# Nanobody substitutions against a PadR family regulator

A histidine stood at the start of a short loop between two helices, at a site on a PadR family transcriptional regulator from Nostocaceae. The site also took in those helices, a pair of strands and the loop joining the strands.

Target sequence, possibly a single domain: MAKHQFLLSSLEQDLLTLLRSHNGFYGLEILNVINQVRSKYKIKLLTCGSLYTTLGRMETQNFITSISSKTEKTPRRRYYTISQSGEEALKLIEEYRDRLASWSK

Starting nanobody (VHH): QVQLQESGGGLVQAGGSLRLSCAASGTGFDVLSSGWYRQAPGKQREWVAGIGSRGLTVYADFVKGRFTISRDNAKNTVFLQMNSLKPEDTAVYYCNRLVKRNGEWEDPWGKGTQVTVSS

The two are predicted to dock like this:
Amino acid sequence: MAKHQFLLSSLEQDLLTLLRSHNGFYGLEILNVINQVRSKYKIKLLTCGSLYTTLGRMETQNFITSISSKTEKTPRRRYYTISQSGEEALKLIEEYRDRLASWSK
Amino acid sequence: QVQLQESGGGLVQAGGSLRLSCAASGTGFDVLSSGWYRQAPGKQREWVAGIGSRGLTVYADFVKGRFTISRDNAKNTVFLQMNSLKPEDTAVYYCNRLVKRNGEWEDPWGKGTQVTVSS
Repeated sequence: MAKHQFLLSSLEQDLLTLLRSHNGFYGLEILNVINQVRSKYKIKLLTCGSLYTTLGRMETQNFITSISSKTEKTPRRRYYTISQSGEEALKLIEEYRDRLASWSK
Repeated sequence: QVQLQESGGGLVQAGGSLRLSCAASGTGFDVLSSGWYRQAPGKQREWVAGIGSRGLTVYADFVKGRFTISRDNAKNTVFLQMNSLKPEDTAVYYCNRLVKRNGEWEDPWGKGTQVTVSS
């Protein structure tokens, strides 16, 4: 098993979950998806500031990458995709939770 | 090069419906995401709806359940079903797709299709 120490916040896990399934969204699309889901479950809505701070940190950690639009000159849009490291990090958390769920006495 | 062609626009009365199509041509590309945008005269282009690589749909707040984005992967086509149209929906509607070809990203735009909603 990997020995890597990693801490993924709830938002980081949500972002990786979204991007694993739906690559190629830019920040506003990501914000709208998360907030549409959060609103359905009456969870406090995500702010733009919190989203972009988290996306920036995850990119620095190599969990996601961004792609600049080649056809938009101003304003430029950045699309976000999950990296292999991001997929692996999410898979490890899912495995950990599965092991907890399958615990027998 | 990936080229996009929108169709399905036209003149419709308020409360009516239109279905827009966006066909992609070319070979050797994978589609990651697709979106619909619109631009009214004198306004900036604004996002309307998106569909991700595995089919998750997302909509701008002003849509309020009136529009539905969908796709047909076999025909390389994405659709926007527009119901309960209002005069403020009058705009040129553009398709944009994020694709990967030969290891490189492209985000081509279509030329647009006019939607006019009369009262």

Nothing here was measured: all structures and binding outcomes were computed predictions. Residues are numbered sequentially along each chain, without an antibody numbering scheme. Each variant was built on the running best, initially the starting nanobody, which could not be placed reliably on the target.

## 1. L56I, W105F and D107V

The substitutions replaced the binder's Leu56 in CDR2 and Trp105 and Asp107 in CDR3, none of which had known contacts. Together they were predicted to impair binding and were dropped. The variant had no reliable placement either, so the loss could not be traced to any one residue.

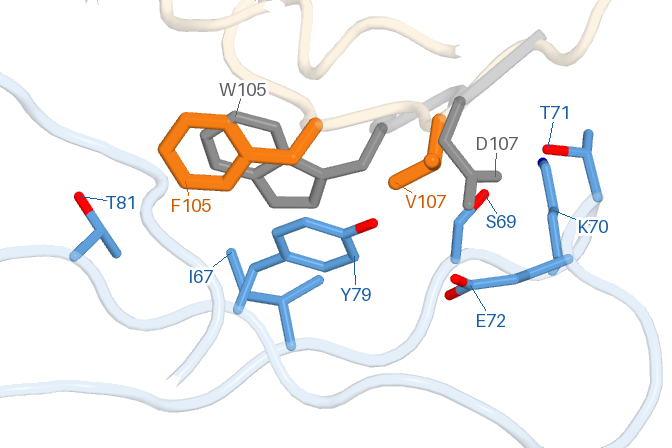
D107V and W105F near target Ile67, Ser69 and Tyr79, with old side chains in gray, new ones in orange and target residues in blue. Dashes in these pictures mark polar contacts in a single prediction; the text follows the consensus of the predictions, so the two can differ.

## 2. W105F

Binder Trp105, with no established partners, was reduced to a smaller aromatic ring. By the model's reckoning, the variant bound about as well as the running best, which stayed in place. Phe105 lay against target Ile67 and its backbone hydrogen-bonded to Lys70, but these contacts brought no clear advantage.

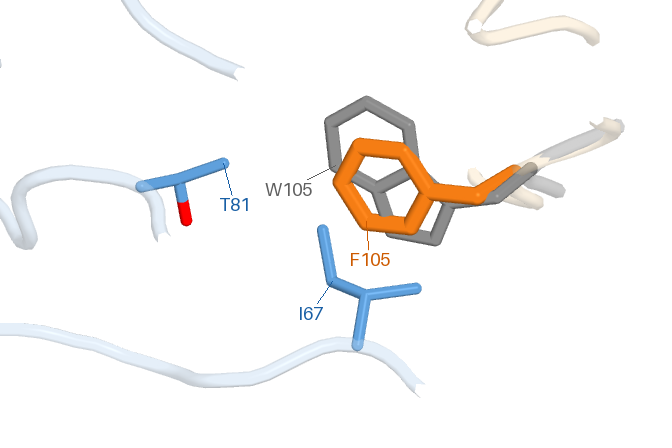
W105F beside target Ile67 and Thr81.

## 3. S53Q, L56I and D107V

Binder Ser53 in CDR2 was lengthened to glutamine, alongside L56I and D107V; the contacts of all the old residues were unknown. The variant was predicted to associate less readily than the running best and was set aside. Its position on the target was too uncertain to show why.

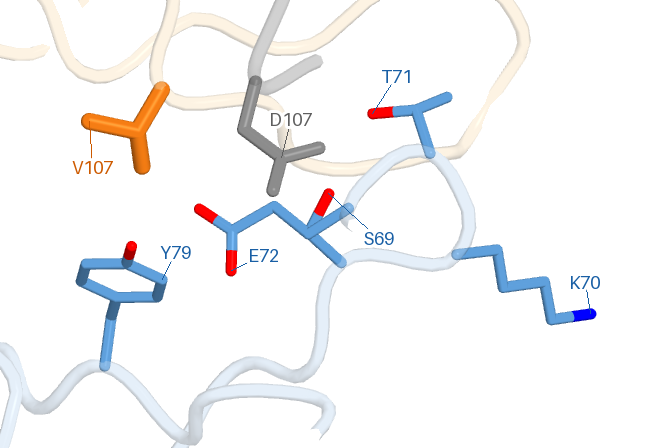
D107V near target Ser69, Lys70 and Tyr79.

## 4. D107V

On its own, D107V traded the binder's Asp107, still without defined contacts, for a small nonpolar residue. It was expected to leave affinity about the same and was not kept. No dependable complex emerged, so the result said little about which chemistry the position preferred.

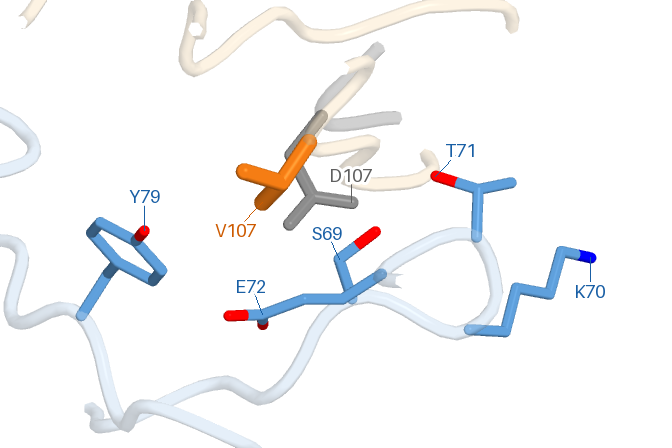
D107V alongside target Ser69 to Glu72 and Tyr79.

## 5. G52L

Binder Gly52 in CDR2, whose surroundings on the target were unresolved, became leucine. The computed verdict was detrimental, and glycine stayed. Leucine may have crowded or stiffened the loop, though there was no trustworthy pose to confirm it.

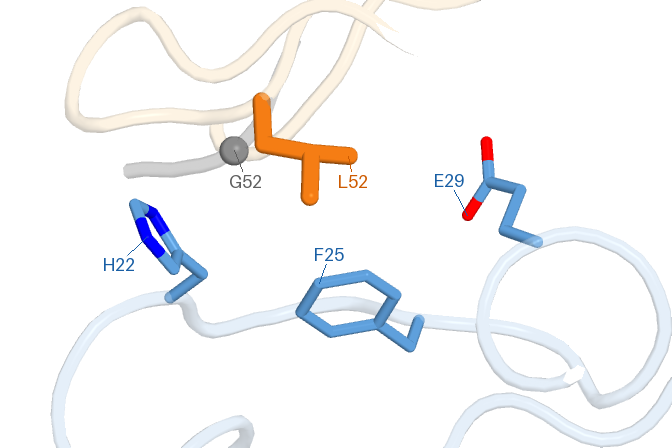
G52L near target His22, Phe25 and Glu29.

## 6. V58Y

A large aromatic side chain replaced the binder's Val58 in CDR2, which had no assigned partners. V58Y weakened the predicted binding and was discarded. The tyrosine could not be located with confidence, leaving excess bulk as only a possible cause.

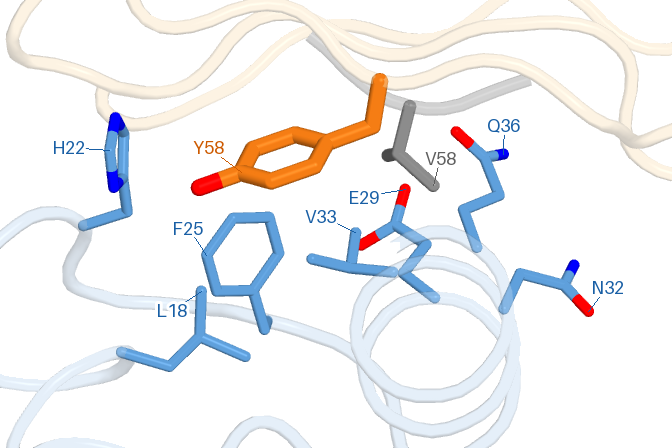
V58Y near target Glu29, Asn32, Val33 and Gln36.

## 7. W105D

Binder Trp105, its contacts still undefined, became a short, negatively charged aspartate. The model reckoned this variant a weaker binder than the running best, and it was not kept. Its placement was unreliable, but since phenylalanine had been tolerated, the position plausibly preferred an aromatic surface.

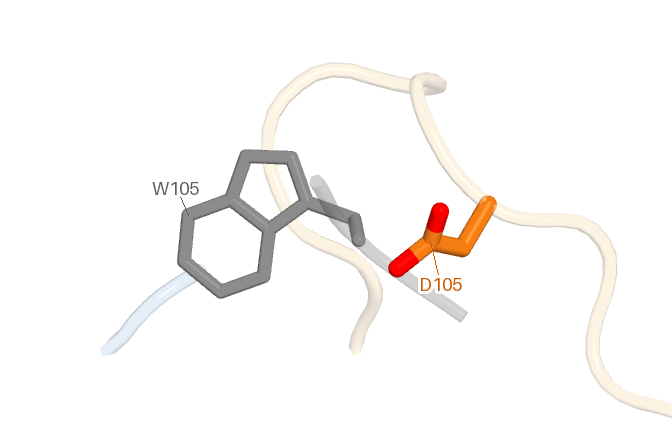
W105D, with the old binder laid onto the new pose and no target residue close enough to draw.

## 8. Y59S

Serine replaced the binder's Tyr59 in CDR2, another residue without known partners. The variant was predicted to associate about as readily as the running best, so tyrosine remained. Ser59 hydrogen-bonded to target Gln36 through its backbone, a contact that required no particular side chain.

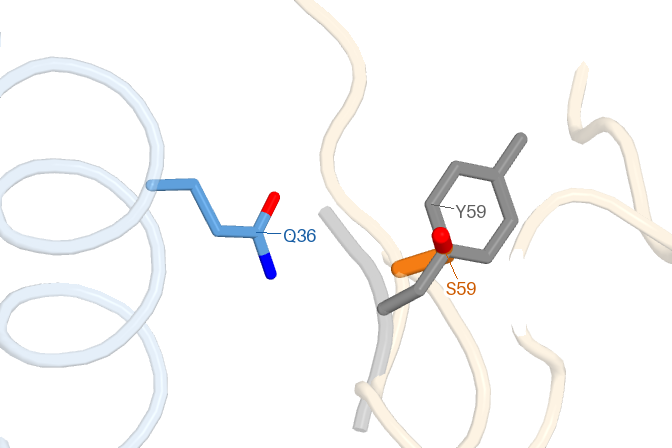
Y59S beside target Gln36.

## 9. L32G, S53Q and L56I

Binder Leu32 in CDR1 lost its side chain, while S53Q and L56I altered CDR2; none of the old residues had settled contacts. The combination was expected to raise affinity and became the running best.

The nanobody now had a defined position. Its Gly32 just grazed target His22, Asn23 and Gly24, Gln53 rested on His22, and Ile56 packed against His22 and Val33. Removing the leucine may have let CDR1 approach the target loop, although the three substitutions were not separated here.

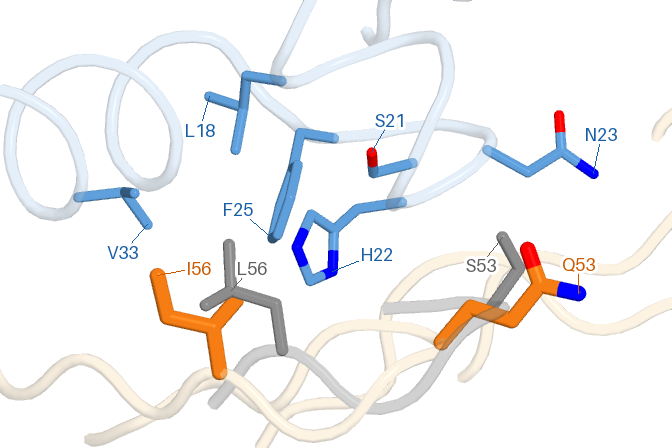
L56I and S53Q near target Ser21, His22, Phe25 and Val33.

## 10. R54S and V58Y

In the binder's CDR2, Arg54 had lain against target Ser21 and Val58 against Asn32 and Val33; they became serine and tyrosine. The predicted effect was strongly detrimental, and both were dropped. The defined placement was lost. Tyrosine may have been too large to sit against the helix, in keeping with variant 6, but shortening Arg54 could also have contributed.

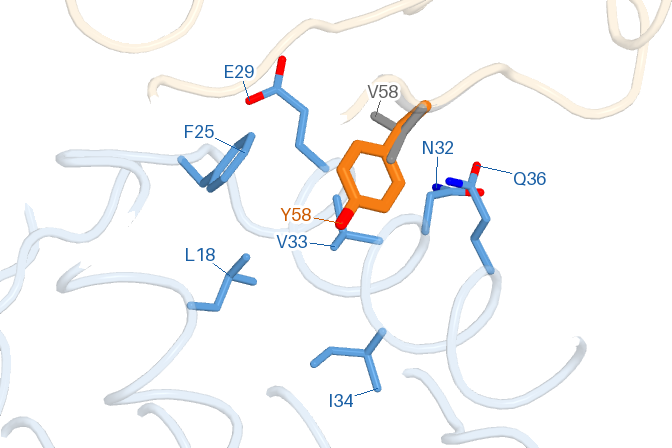
V58Y, laid onto the earlier design's pose, near target Glu29, Asn32, Val33 and Gln36.

## 11. Q53S

Binder Gln53, which had rested on target His22, reverted to serine. Q53S was predicted to improve binding and was carried forward. Ser53 touched target Asn23 and hydrogen-bonded to its backbone, suggesting that a short polar group reached the loop well in this setting. The predicted gain of variant 9 evidently did not depend on glutamine.

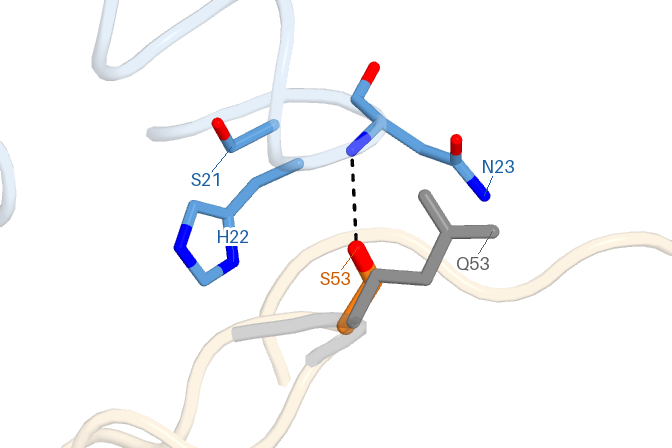
Q53S beside target Ser21, His22 and Asn23.

## 12. R54W, W105S and D107I

Binder Arg54 had touched target Ser21 and made a backbone hydrogen bond to His22. Trp105 had covered target Asn23, Ile67, Tyr79 and Thr81, its backbone bonding to Lys70 and Tyr79. Asp107 had hydrogen-bonded to target Tyr26, Ser69 and the Lys70 backbone, and formed a salt bridge with Arg77.

With tryptophan, serine and isoleucine in their places, the modelled binder was far weaker than the running best and was rejected. No credible pose remained. Losing the broad ring at 105 was a plausible cause, but the other substitutions could not be cleared.

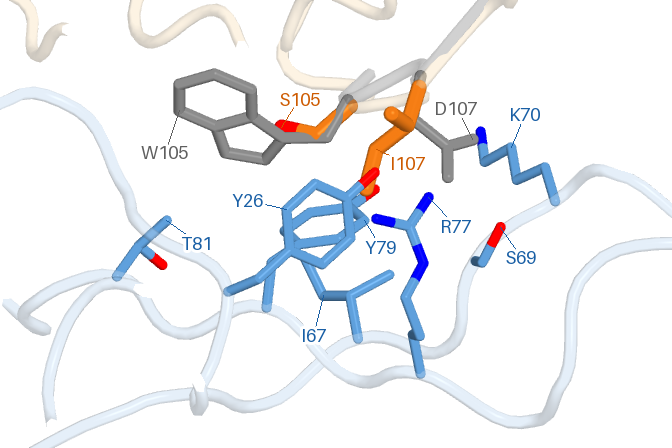
D107I and W105S, laid onto the earlier design's pose, near target Tyr26, Ile67, Ser69, Arg77 and Tyr79.

## 13. G32I

Binder Gly32, in light contact with target Asn23 and Gly24, became isoleucine. The variant was predicted to associate far less readily, and glycine was retained. The nanobody could no longer be positioned reliably, as had been true with leucine here. CDR1 likely needed either the clearance or the backbone freedom that glycine allowed.

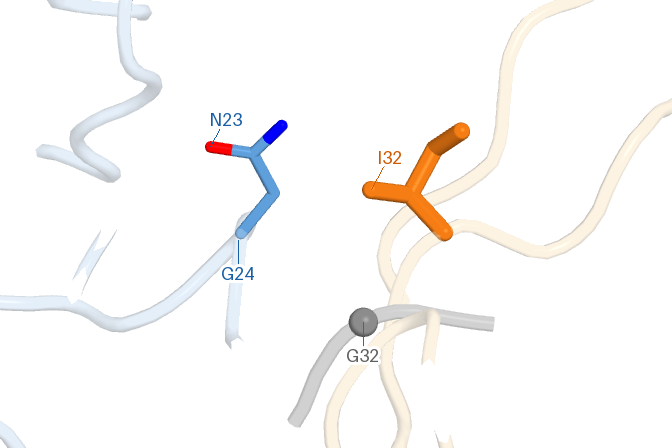
G32I beside target Asn23 and Gly24.

## 14. R54G, I56L and W105F

Binder Arg54, at target Ser21 and His22, became glycine, and Ile56, against His22 and Val33, became leucine. Trp105, spread over target Asn23, Ile67, Tyr79 and Thr81, became phenylalanine. The set was expected to lower affinity and was not adopted.

Gly54 kept the backbone bond to His22 but lost Ser21, while Leu56 kept the same partners. Phe105 packed only on Ile67, retaining the backbone bond to Lys70. Elsewhere, binder Asn96 gained a hydrogen bond to target Tyr79, and Asp107 lost its bond to Tyr26. Reduced packing at 54 and 105 offered a likely explanation, though neither was isolated.

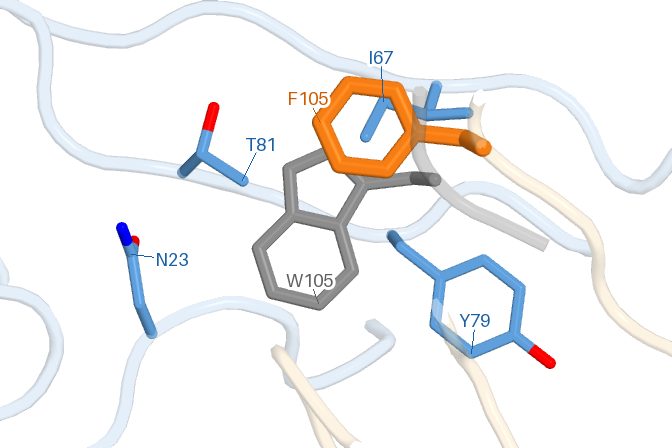
W105F near target Asn23, Ile67, Tyr79 and Thr81.

## 15. D107V

Valine replaced the binder's Asp107, which had held hydrogen bonds to target Tyr26, Ser69 and the Lys70 backbone, plus the salt bridge to Arg77. The computed verdict was beneficial, and the variant became the running best.

Val107 packed on target Ile67, Ser69 and Tyr79, with a backbone hydrogen bond to Ser69. Other contacts shifted too: binder Ser33 bonded to the target's Gly24 backbone, Tyr37 exchanged its bond to Arg77 for packing on Tyr26, and Ser53 lost its bond to Asn23. Covering the nonpolar strand surface apparently outweighed the aspartate's polar bonds, which carry a cost in displaced water. The same substitution had been neutral in variant 4, perhaps because that nanobody was not yet seated.

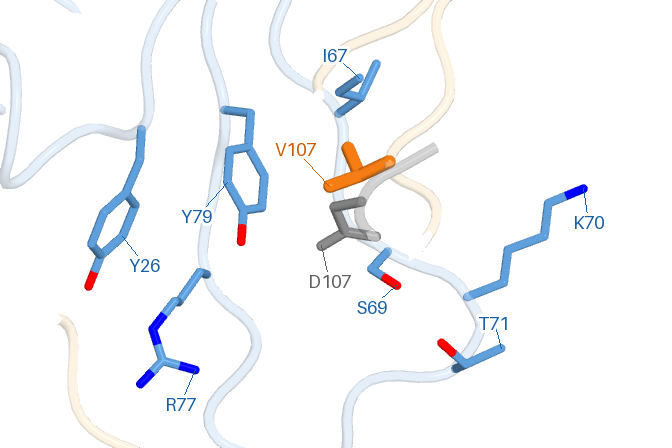
D107V among target Tyr26, Ile67, Ser69, Arg77 and Tyr79.

## 16. S33V

Binder Ser33 in CDR1, which had hydrogen-bonded to the backbone of target Gly24 and touched Phe25, became valine. S33V was predicted to impair binding severely and was discarded. The complex was no longer well defined. Valine lacked the hydroxyl and added a branch, so it likely both removed the bond and crowded the loop.

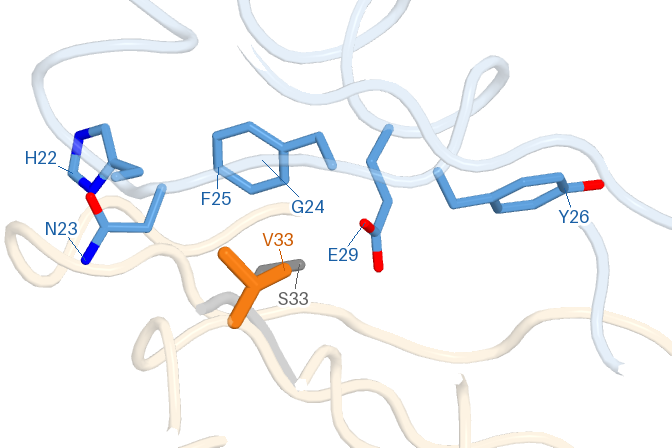
S33V, laid onto the earlier design's pose, beside target Asn23, Gly24 and Phe25.

## 17. S53Q and L98F

Binder Ser53, which by now touched target His22 and bonded to its backbone, became glutamine again. Leu98 in CDR3, which had packed on target Gly24 and Tyr79, became phenylalanine. By the model's reckoning, the variant was a stronger binder than the running best, and both substitutions were kept.

Gln53 lay on target Ser21 and His22 and bonded to the Asn23 backbone. Phe98 retained the leucine's partners and added Asn23, Ile67 and Thr81, while binder Ser33 moved its hydrogen bonding from Gly24 to Asn23. The ring plausibly filled the space between loop and strands more completely. Its share could not be separated from that of glutamine, which had fared worse than serine in variant 11.

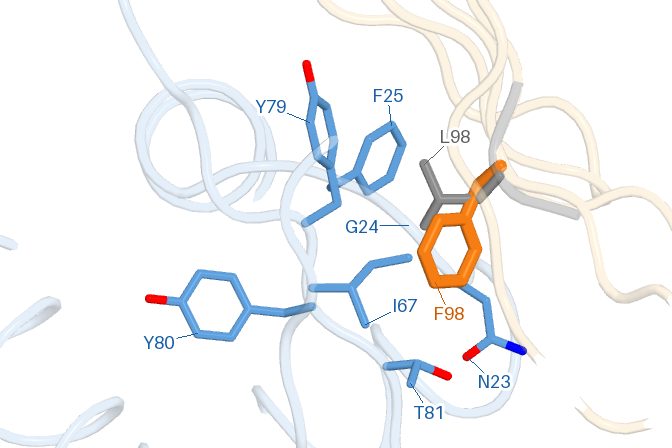
L98F among target Asn23, Gly24, Ile67, Tyr79 and Thr81.

## The best design

Variant 17 was the best overall, carrying L32G, S53Q, L56I, L98F and D107V. It was predicted to bind far better than the starting nanobody, with a confidently modelled interface.

Final sequence: QVQLQESGGGLVQAGGSLRLSCAASGTGFDVGSSGWYRQAPGKQREWVAGIGQRGITVYADFVKGRFTISRDNAKNTVFLQMNSLKPEDTAVYYCNRFVKRNGEWEVPWGKGTQVTVSS

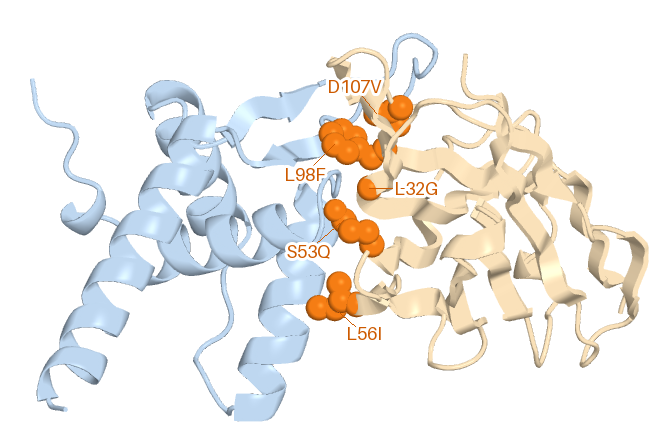
The whole final complex, with the target in pale blue, the binder in pale orange and side chains that differ from the start as orange spheres.

## What the target wanted from a binder

At the target's His22 to Phe25 loop, the predictions favored a close approach: glycine at binder position 32 and a small hydrogen-bonding serine at 33. Position 53 took either serine or glutamine, depending on context. Along the adjoining helices, they favored modest aliphatic side chains, with Ile56 on target His22, Phe25 and Val33, and Val58 on Glu29, Asn32 and Val33.

At the target's Ile67, Tyr79 and Thr81 strand surface, the predictions favored nonpolar cover from binder Phe98, Trp105 and Val107, even at the price of a salt bridge. Binder framework residues, never varied, completed the interface, notably Trp47 on target Tyr26, Leu28, Glu29 and Asn32, and Tyr37 on Tyr26 and Arg77.

The predictions argued against branched side chains at binder positions 32 and 33, leucine at 52, tyrosine at 58 and small polar residues at 105. Every variant lacking Arg54 was also predicted to be weaker, although that residue was never changed alone.